The starting design is a 74-residue minibinder modelled against a STAS/SEC14 domain-containing protein from Asticcacaulis. Every structure and outcome here reflects a computed view of the interface, and none comes from the laboratory.

Target sequence: MAMRSRITVRLDEERKIILFRVVGDVDGAEIVDTLMKTYAALPAPWTYHRILDMRRHDGLMHLSHIDDLRQRWQAMAGEHHNAMRGAIITHNPVSFARIGNVRTSFNNKNIYTFRDLEDGMAWVENGELPEYEMADELRFAANF

Starting binder sequence: MTEKVVDVDEYPEVFADLFAALAAGYPDDFEPDPPDDDDDEFDRAISAPRYLDLTVFRDDDGRLRVRVALRRNR

In silico complex, binder last:
């Protein structure tokens, strides 16, 4: 019974957080589909903070899948699409840059990428950013 | 009646049923959280005394399945 590749979903109703963890060789399309199925099963998914832990994912989520997730989420949540905070946890510097570019291109100020879960939790719960994200924010502001 | 495994096509219905049960307050005879794992940090991120836990995975036959549970944190 081998359960090497998986996506775990945990709902913390008290804190209004949906946590996702991707483990192993999981296709980006499956990641998007699982996130959207979870959201669709909730009466008001935009009332939750969202955490996507990619640290154990074997691979790289393509820009087309990131954009597909963004578009499907915006279609579902409408004007509420940016109401709650989001955190993506990854050790992969390419993923870090890609998500930063999507955030900048679509002016989505509530989603950030973090190196560890503790930093992501501090962001979604308290709106607190670590220094490495504050430095990126200053560069972003300087370039606009 | 703590865990069950269903076809992934049942994901929306199972999720909605468990979400409703979570909102309604489960009896005190929840299973204690199992020693799940290989990632204590992720488990410690949950602070709620009761939470919804689902895992999407492929079984030995290659079928996409969902394991679902309501768990008590500890």
């Amino acid at each position: 019974m081998a359960m090497r590749s998986r996506i775990t979903v945990r709902l913390d109703e008290e804190r209004k957080i949906i946590l996702f963890r991707v483990v192993g060789d999981v296709d980006g399309a499956e990641i998007v589909d699982t996130l959207m199925k979870t959201y669709a099963a909730l009466p008001a998914p935009w009332t939750y903070h969202r955490i996507l832990d990619m640290r154990r994912h074997d691979g790289l989520m393509h820009l087309s899948h990131i954009d597909d997730l963004r578009q499907r989420w915006q279609a579902m949540a409408g004007e509420h699409h940016n109401a709650m905070r989001g955190a993506i946890i990854t050790h992969n510097p390419v993923s870090f840059a890609r998500i930063g570019n999507v955030r900048t291109s679509f002016n989505n100020k509530n989603i950030y990428t973090f190196r560890d879960l503790e930093d992501g939790m501090a962001w979604v719960e308290n709106g607190e950013l670590p220094e490495y994200e504050m430095a990126d924010e200053l560069r972003f502001a300087a370039n606009f | 009646m703590t865990e069950k495994v269903v076809d992934v096509d049942e994901y929306p219905e199972v999720f909605a049923d468990l979400f409703a049960a979570l909102a309604a307050g489960y009896p005190d005879d929840f299973e204690p959280d199992p020693p799940d794992d290989d990632d204590d940090e992720f488990d410690r991120a949950i602070s709620a005394p009761r939470y919804l836990d689902l895992t999407v995975f492929r079984d030995d036959d290659g079928r996409l399945r969902v394991r679902v549970a309501l768990r008590r944190n500890r």

The binder's second strand pairs with a target strand, forming backbone hydrogen bonds to the target's Ile7, Val9 and Leu11. On one side, its first helix rests against the target's Thr38, Ala41 and Leu42. On the other, an acidic loop and the second helix meet several target arginines, while binder Phe42 lies against the target's Arg10, Leu19, Phe20 and Arg21.

Each trial makes substitutions in the baseline, the best binder found up to that point.

## Trial 1: Asp37Asn and Ile46Gln

Both positions are in binder loops: Asp37 has no steady contact, and Ile46 packs against target Arg10. The predicted interface is worse than the baseline's. The variant has no reliable placement, perhaps because it gives up a nonpolar contact and a negative charge near the arginines.

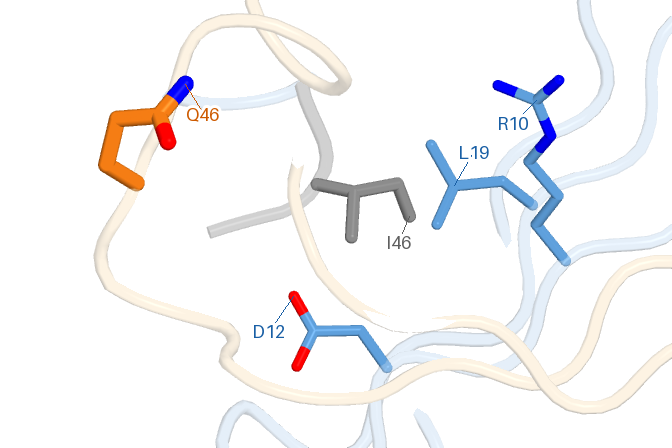
Ile46Gln near target Arg10, Asp12 and Leu19, with the old side chain gray, the new one orange and target residues blue, as in all close-ups. The close-ups each come from a single predicted structure, whose polar contacts are dashed; a bond that most other predictions lack is treated as absent in the text.

## Trial 2: Tyr11Met and Phe19His

In the first helix, Tyr11 hydrogen-bonds to target Thr38, and Phe19 rests on target Leu11, Leu42 and Pro43. The variant is predicted to be a far better binder and becomes the baseline. Met11 lies against target Lys37 and Thr38. His19 keeps the old packing and adds hydrogen bonds to target Glu13 and Tyr48, suggesting that a polar ring suits this partly polar site, although Met11 may share the credit.

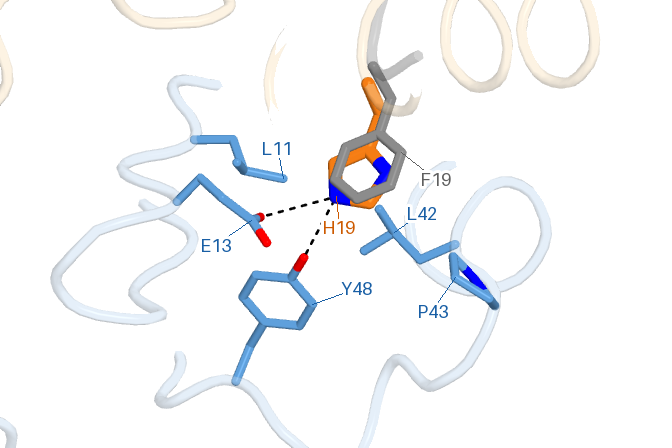
Phe19His among target Leu11, Glu13, Leu42, Pro43 and Tyr48.

## Trial 3: His19Phe, Phe42Glu and Leu54Glu

These substitutions replace the hydrogen-bonding His19, the extensively packed Phe42, and Leu54, which rests on target Val9. The modelled association deteriorates sharply. No dependable pose emerges. Since the starting design accommodates Phe19, the likelier cause is the charge introduced at two nonpolar contacts.

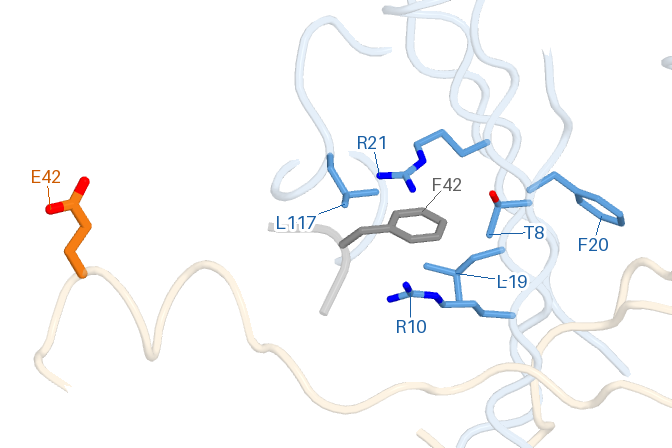
Phe42Glu near target Arg10, Leu19, Phe20 and Arg21.

## Trial 4: Glu41Asp and Leu54Val

Glu41 forms a salt bridge with target Arg55 and touches target Leu117, while Leu54 pairs with target Val9. The predicted interaction is stronger, and both substitutions are carried forward. Their contacts persist, and binder Asp40 and Asp43 now bridge to target Arg21 in place of Asp39. The shorter acid may shift its neighbours, and valine generally favours strands.

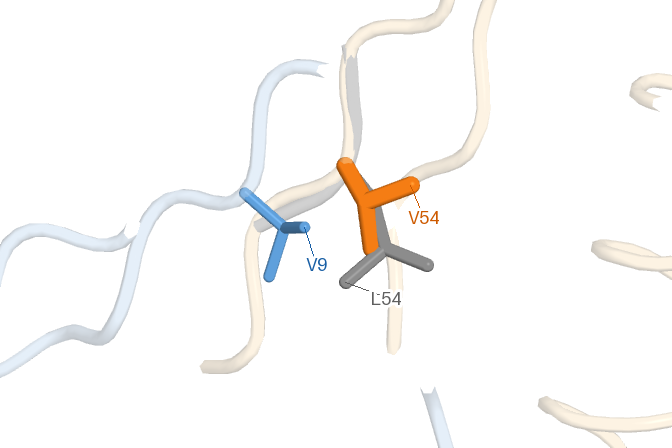
Leu54Val beside target Val9.

## Trial 5: Ala48His and Phe57His

Ala48 only grazes target Asp12, and Phe57 lies on target Met3. The interface is predicted to be much worse. His48 gains a hydrogen bond to target Glu14, but His57 leaves Met3 and merely brushes target Ser5 and Arg6. The lost nonpolar contact may outweigh the new bond.

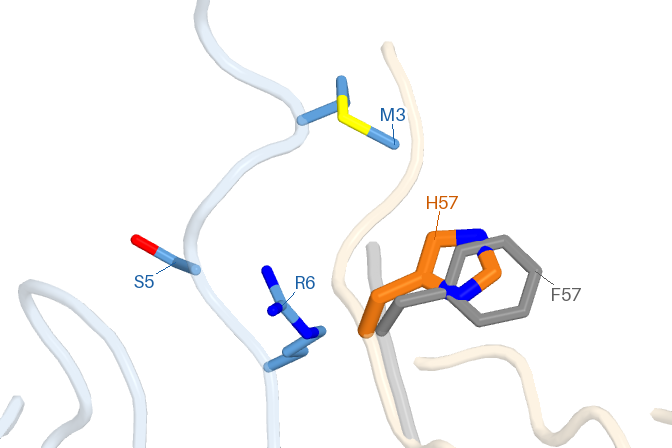
Phe57His near target Met3, Ser5 and Arg6.

## Trial 6: His19Leu and Tyr51Met

His19 bonds to target Glu13 and Tyr48, and Tyr51 lies against target Arg10. The result is likely a far poorer binder. Its position on the target is uncertain. Leucine cannot make histidine's hydrogen bonds, and methionine offers arginine no aromatic face, so either loss could matter.

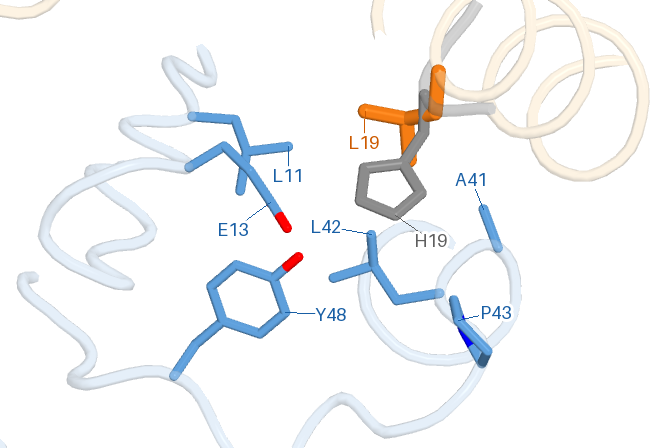
His19Leu near target Leu11, Glu13, Leu42 and Tyr48.

## Trial 7: Ala16Leu and Phe57Ala

Ala16 sits against target Ala41, and Phe57 against target Met3. The computed association weakens greatly. Leu16 scarcely reaches Ala41, Ala57 touches target Arg6 instead of Met3, and binder Met11 loses target Lys37. Leucine may be too bulky where the helices meet.

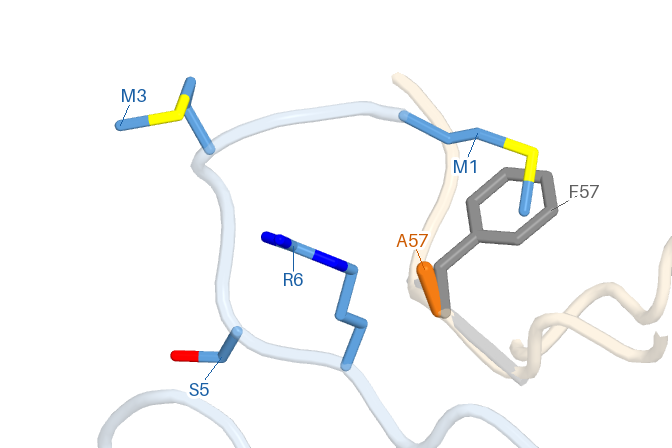
Phe57Ala near target Met1, Met3, Ser5 and Arg6.

## Trial 8: Asp40Ser and Ala45Glu

Asp40 bridges to target Arg21, and the backbone of Ala45 bonds to target Arg15. The interaction is expected to be weaker than the baseline's. Glu45 keeps that bond and reaches target Leu117 and Met121, but Ser40 has no steady partner and binder Asp43 also releases Arg21. Losing both salt bridges plausibly costs more than the packing repays.

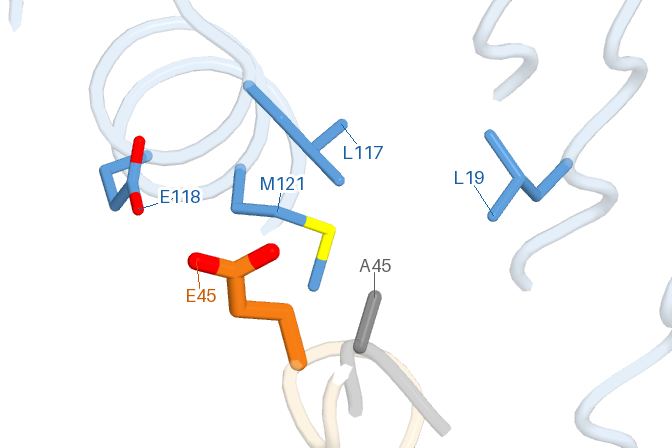
Ala45Glu near target Leu19, Leu117, Glu118 and Met121.

## Trial 9: Phe15Glu and Ala48Leu

Phe15 nestles among target Leu11, Thr38, Ala41 and Leu42, whereas Ala48 hardly meets target Asp12. The predicted interface is far worse. The binder finds no convincing pose, and a carboxylate in the largely nonpolar site of Phe15 is the likelier culprit.

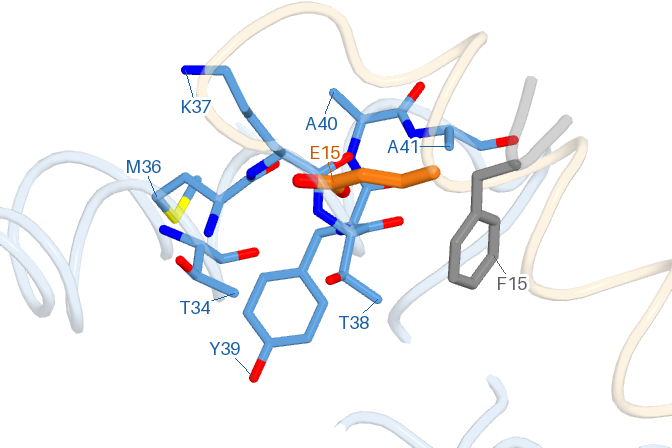
Phe15Glu near target Lys37, Thr38 and Ala41.

## Trial 10: Asp41Tyr and Asp43Glu

Asp41 bridges to target Arg55, and Asp43 to target Arg10 and Arg21. The variant is predicted to bind less well. Tyr41 lies on target Leu117 and Glu118, Glu43 retains only Arg10, and binder Asp40 loses Arg21. Although binder Asp39 takes over Arg55, the charge network appears to be a poorer fit.

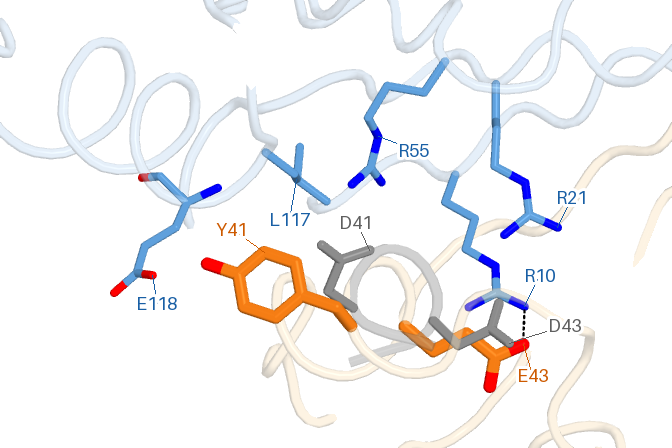
Asp41Tyr and Asp43Glu near target Arg10, Arg21, Arg55, Leu117 and Glu118.

## Trial 11: Ala23Val and Asp39His

Neither Ala23 in the first helix nor Asp39 in the loop has a steady target contact. The modelled association improves, giving a new baseline. Val23 reaches target Glu13 and binder Pro12 meets target Ala41, while His39 stays free and binder Asp43 loses target Arg21. Better seating of the helix may explain the gain.

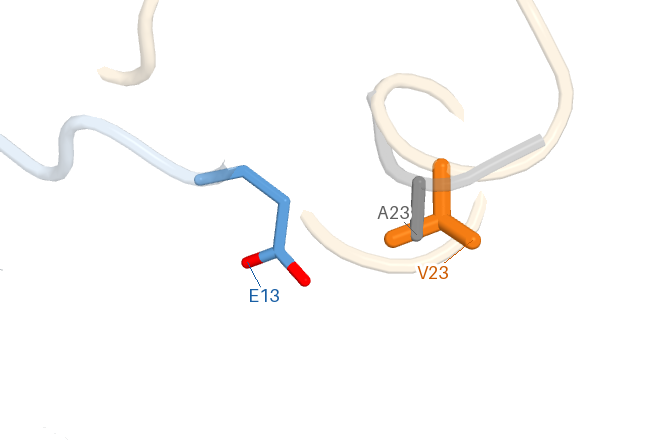
Ala23Val beside target Glu13.

## Trial 12: Leu18Phe, Leu52Val and Arg58Gln

Leu18 has no steady contact, Leu52 pairs with the backbone of target Leu11, and Arg58 bridges to target Glu30. The predicted interaction is stronger, and all three substitutions are kept. Phe18 remains free, Val52 adds packing against Leu11, and Gln58 trades the salt bridge for packing on target Met1 and a bond to its backbone. Binder Asp43 regains target Arg21. A closer fit along the strand is a plausible cause.

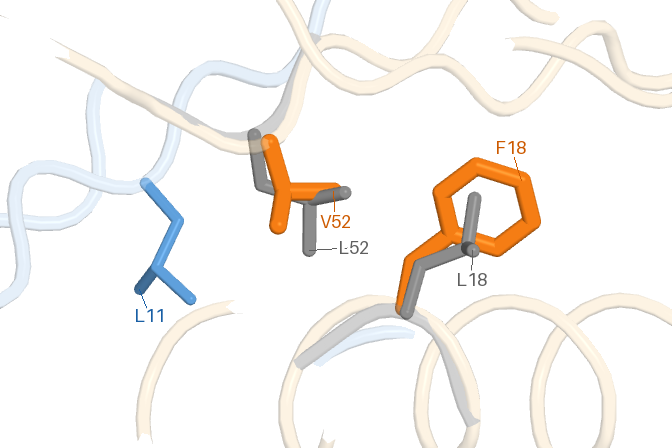
Leu52Val and Leu18Phe, shown with target Leu11.

## Trial 13: Phe42Leu, Asp43Asn and Gln58Arg

Phe42 spans a broad target patch, Asp43 bridges to target Arg10 and Arg21, and Gln58 holds target Met1. The interface is predicted to be worse. Leu42 touches only target Leu19 and Arg21, Asn43 makes just a hydrogen bond to Arg10, and Arg58 returns to target Glu30. The smaller side chain at 42 and the lost charge at 43 probably both contribute.

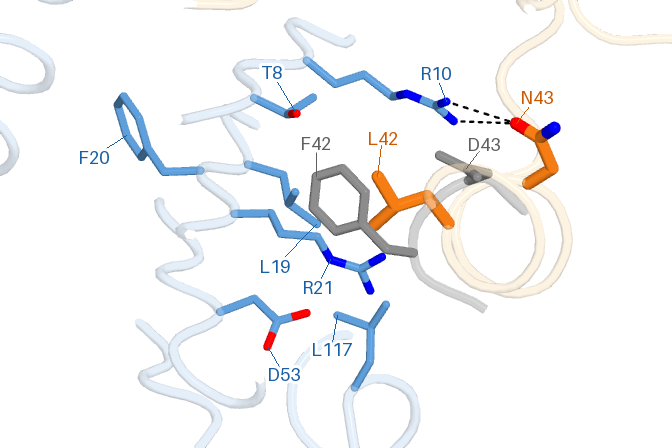
Phe42Leu and Asp43Asn near target Arg10, Leu19, Phe20 and Arg21.

## Trial 14: Asp41Phe and Ala48Phe

Asp41 engages target Arg55 and Leu117, while Ala48 skims target Asp12. This is likely a much poorer binder. It cannot be placed with confidence. Phe41 forfeits a salt bridge, but the similar Tyr41 allowed a pose, so bulk at 48 may add to the damage.

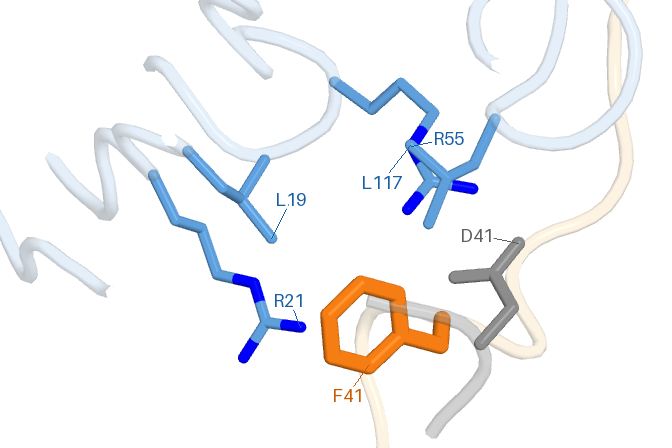
Asp41Phe near target Leu19, Arg21, Arg55 and Leu117.

## Trial 15: Val52Tyr and Gln58Tyr

At opposite ends of the pairing strand, Val52 contacts target Leu11 and Gln58 contacts target Met1. The computed association deteriorates severely. No reliable arrangement is found, possibly because the large rings crowd the paired strands.

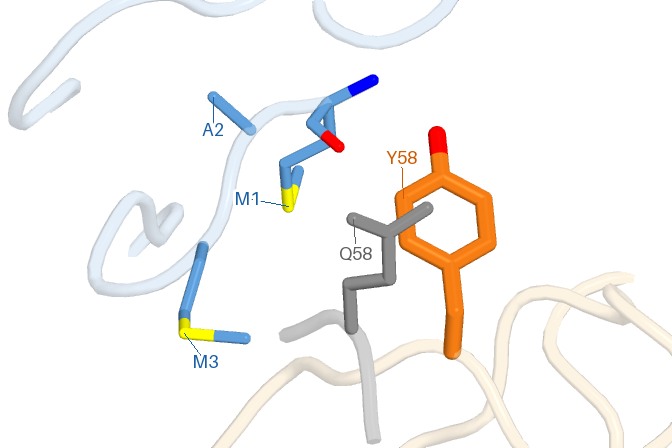
Gln58Tyr near target Met1, Ala2 and Met3.

## Trial 16: Ile46His and Phe57Tyr

Ile46 now rests on target Asp12, and Phe57 only brushes target Met1 and Ser5. The predicted interaction is much weaker. His46 makes a backbone-mediated bond with target Arg15 and Tyr57 reaches target Met3, but binder Asp40 and Asp41 lose their salt bridges. This suggests an unfavourable shift around the second helix.

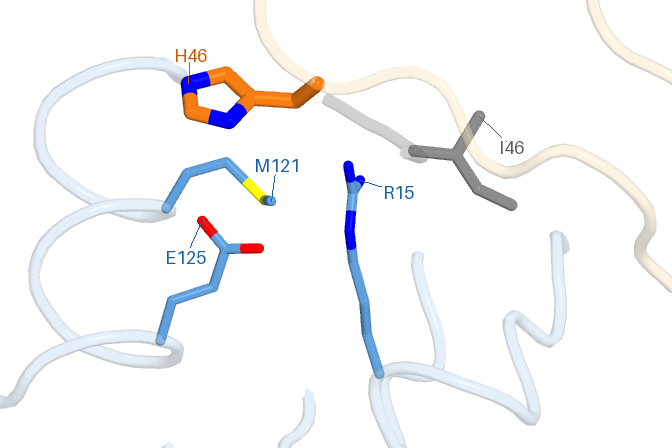
Ile46His near target Arg15, Met121 and Glu125.

## Trial 17: Met11Thr and Ala45Asp

Met11 lies along target Lys37 and Thr38, while Ala45 bonds to target Arg15 and touches target Met121. The modelled interface is far worse. The pose becomes uncertain. Threonine may lack the reach of methionine, and aspartate would hold a charge close to nonpolar Met121.

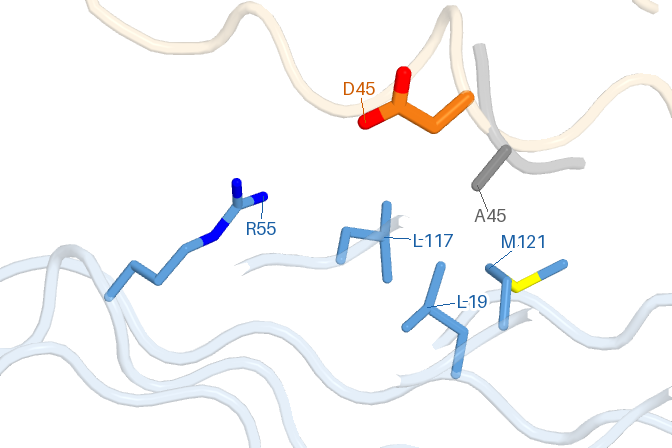
Ala45Asp near target Leu19, Arg55, Leu117 and Met121.

## Trial 18: Phe15Tyr and Asp43Glu

Phe15 contacts target Val9, Leu11, Thr38 and Ala41, and Asp43 bridges to target Arg10 and Arg21. The variant is expected to bind far less well. It has no trustworthy pose. Glu43 permitted one in trial 10, so suspicion falls on the hydroxyl of Tyr15 in a nonpolar site.

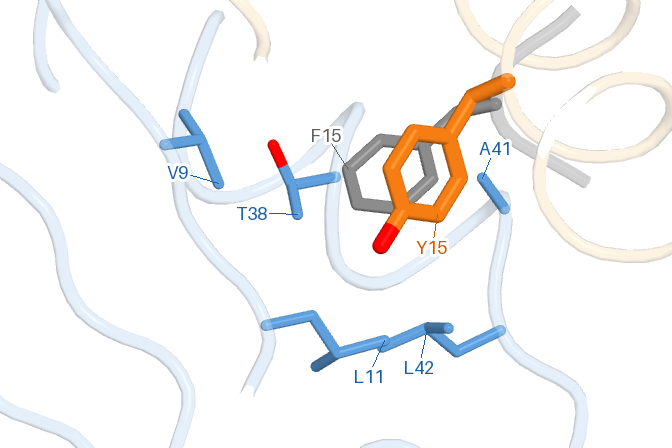
Phe15Tyr among target Val9, Leu11, Thr38, Ala41 and Leu42.

## Trial 19: Asp37Ile and Asp40Glu

Asp37 grazes target Arg10, and Asp40 bridges to target Arg21. The predicted association weakens sharply. Neither new residue has a steady contact, and binder Asp43 also loses Arg21. Glutamate keeps the charge, so side-chain length or a change in loop shape may be responsible.

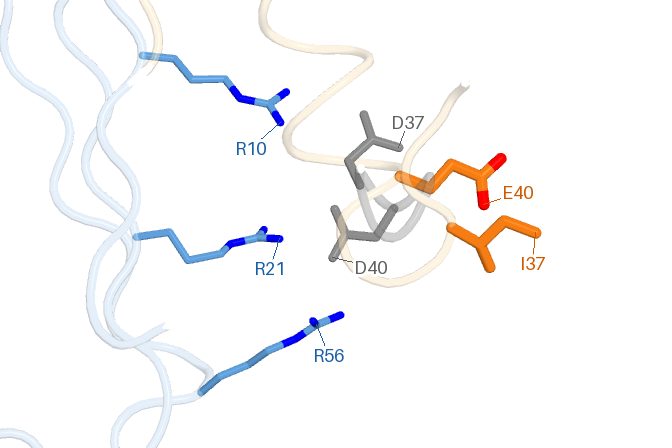
Asp40Glu and Asp37Ile near target Arg10, Arg21 and Arg56.

## What the target asks of a binder

The best design is that of trial 12, with a confidently modelled interface and a predicted interaction far better than the starting design's. It carries Tyr11Met, Leu18Phe, Phe19His, Ala23Val, Asp39His, Glu41Asp, Leu52Val, Leu54Val and Arg58Gln.

Final binder sequence: MTEKVVDVDEMPEVFADFHAALVAGYPDDFEPDPPDDDHDDFDRAISAPRYVDVTVFQDDDGRLRVRVALRRNR

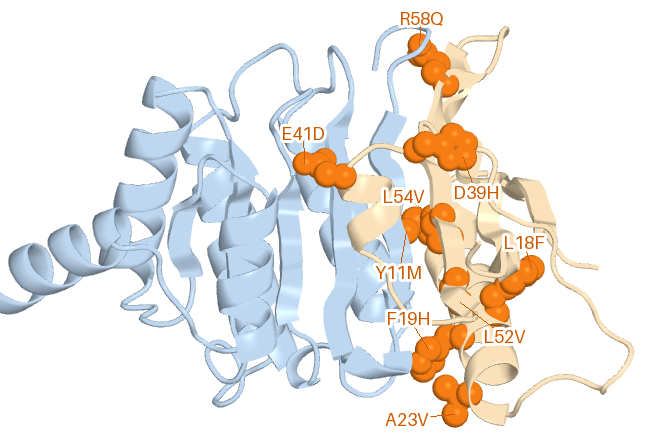
The final complex, with the target pale blue, the binder pale orange and side chains that differ from the start as orange spheres.

Because substitutions always came in groups, preferences at single positions remain inferences. The predictions favour a strand paired with target Ile7, Val9 and Leu11, carrying compact valines at binder positions 52 and 54, with Tyr51 and Asp53 facing target Arg10 and Gln58 meeting target Met1. In the first helix they favour flexible Met11, nonpolar Phe15, small Ala16, Val23 against target Glu13, and a His19 that both packs and bonds to target Glu13 and Tyr48. Around the second helix they favour the broad ring of Phe42, flanked by short aspartates at 40, 41 and 43 that pair with target Arg21, Arg55 and Arg10.

The predictions argue against charge or a hydroxyl at binder position 15, a smaller or charged residue at 42, and neutralizing or lengthening those aspartates. Variants that enlarge Ala45 or Ala48, or replace Ile46 or Phe57, also fare worse, even when they gain new contacts.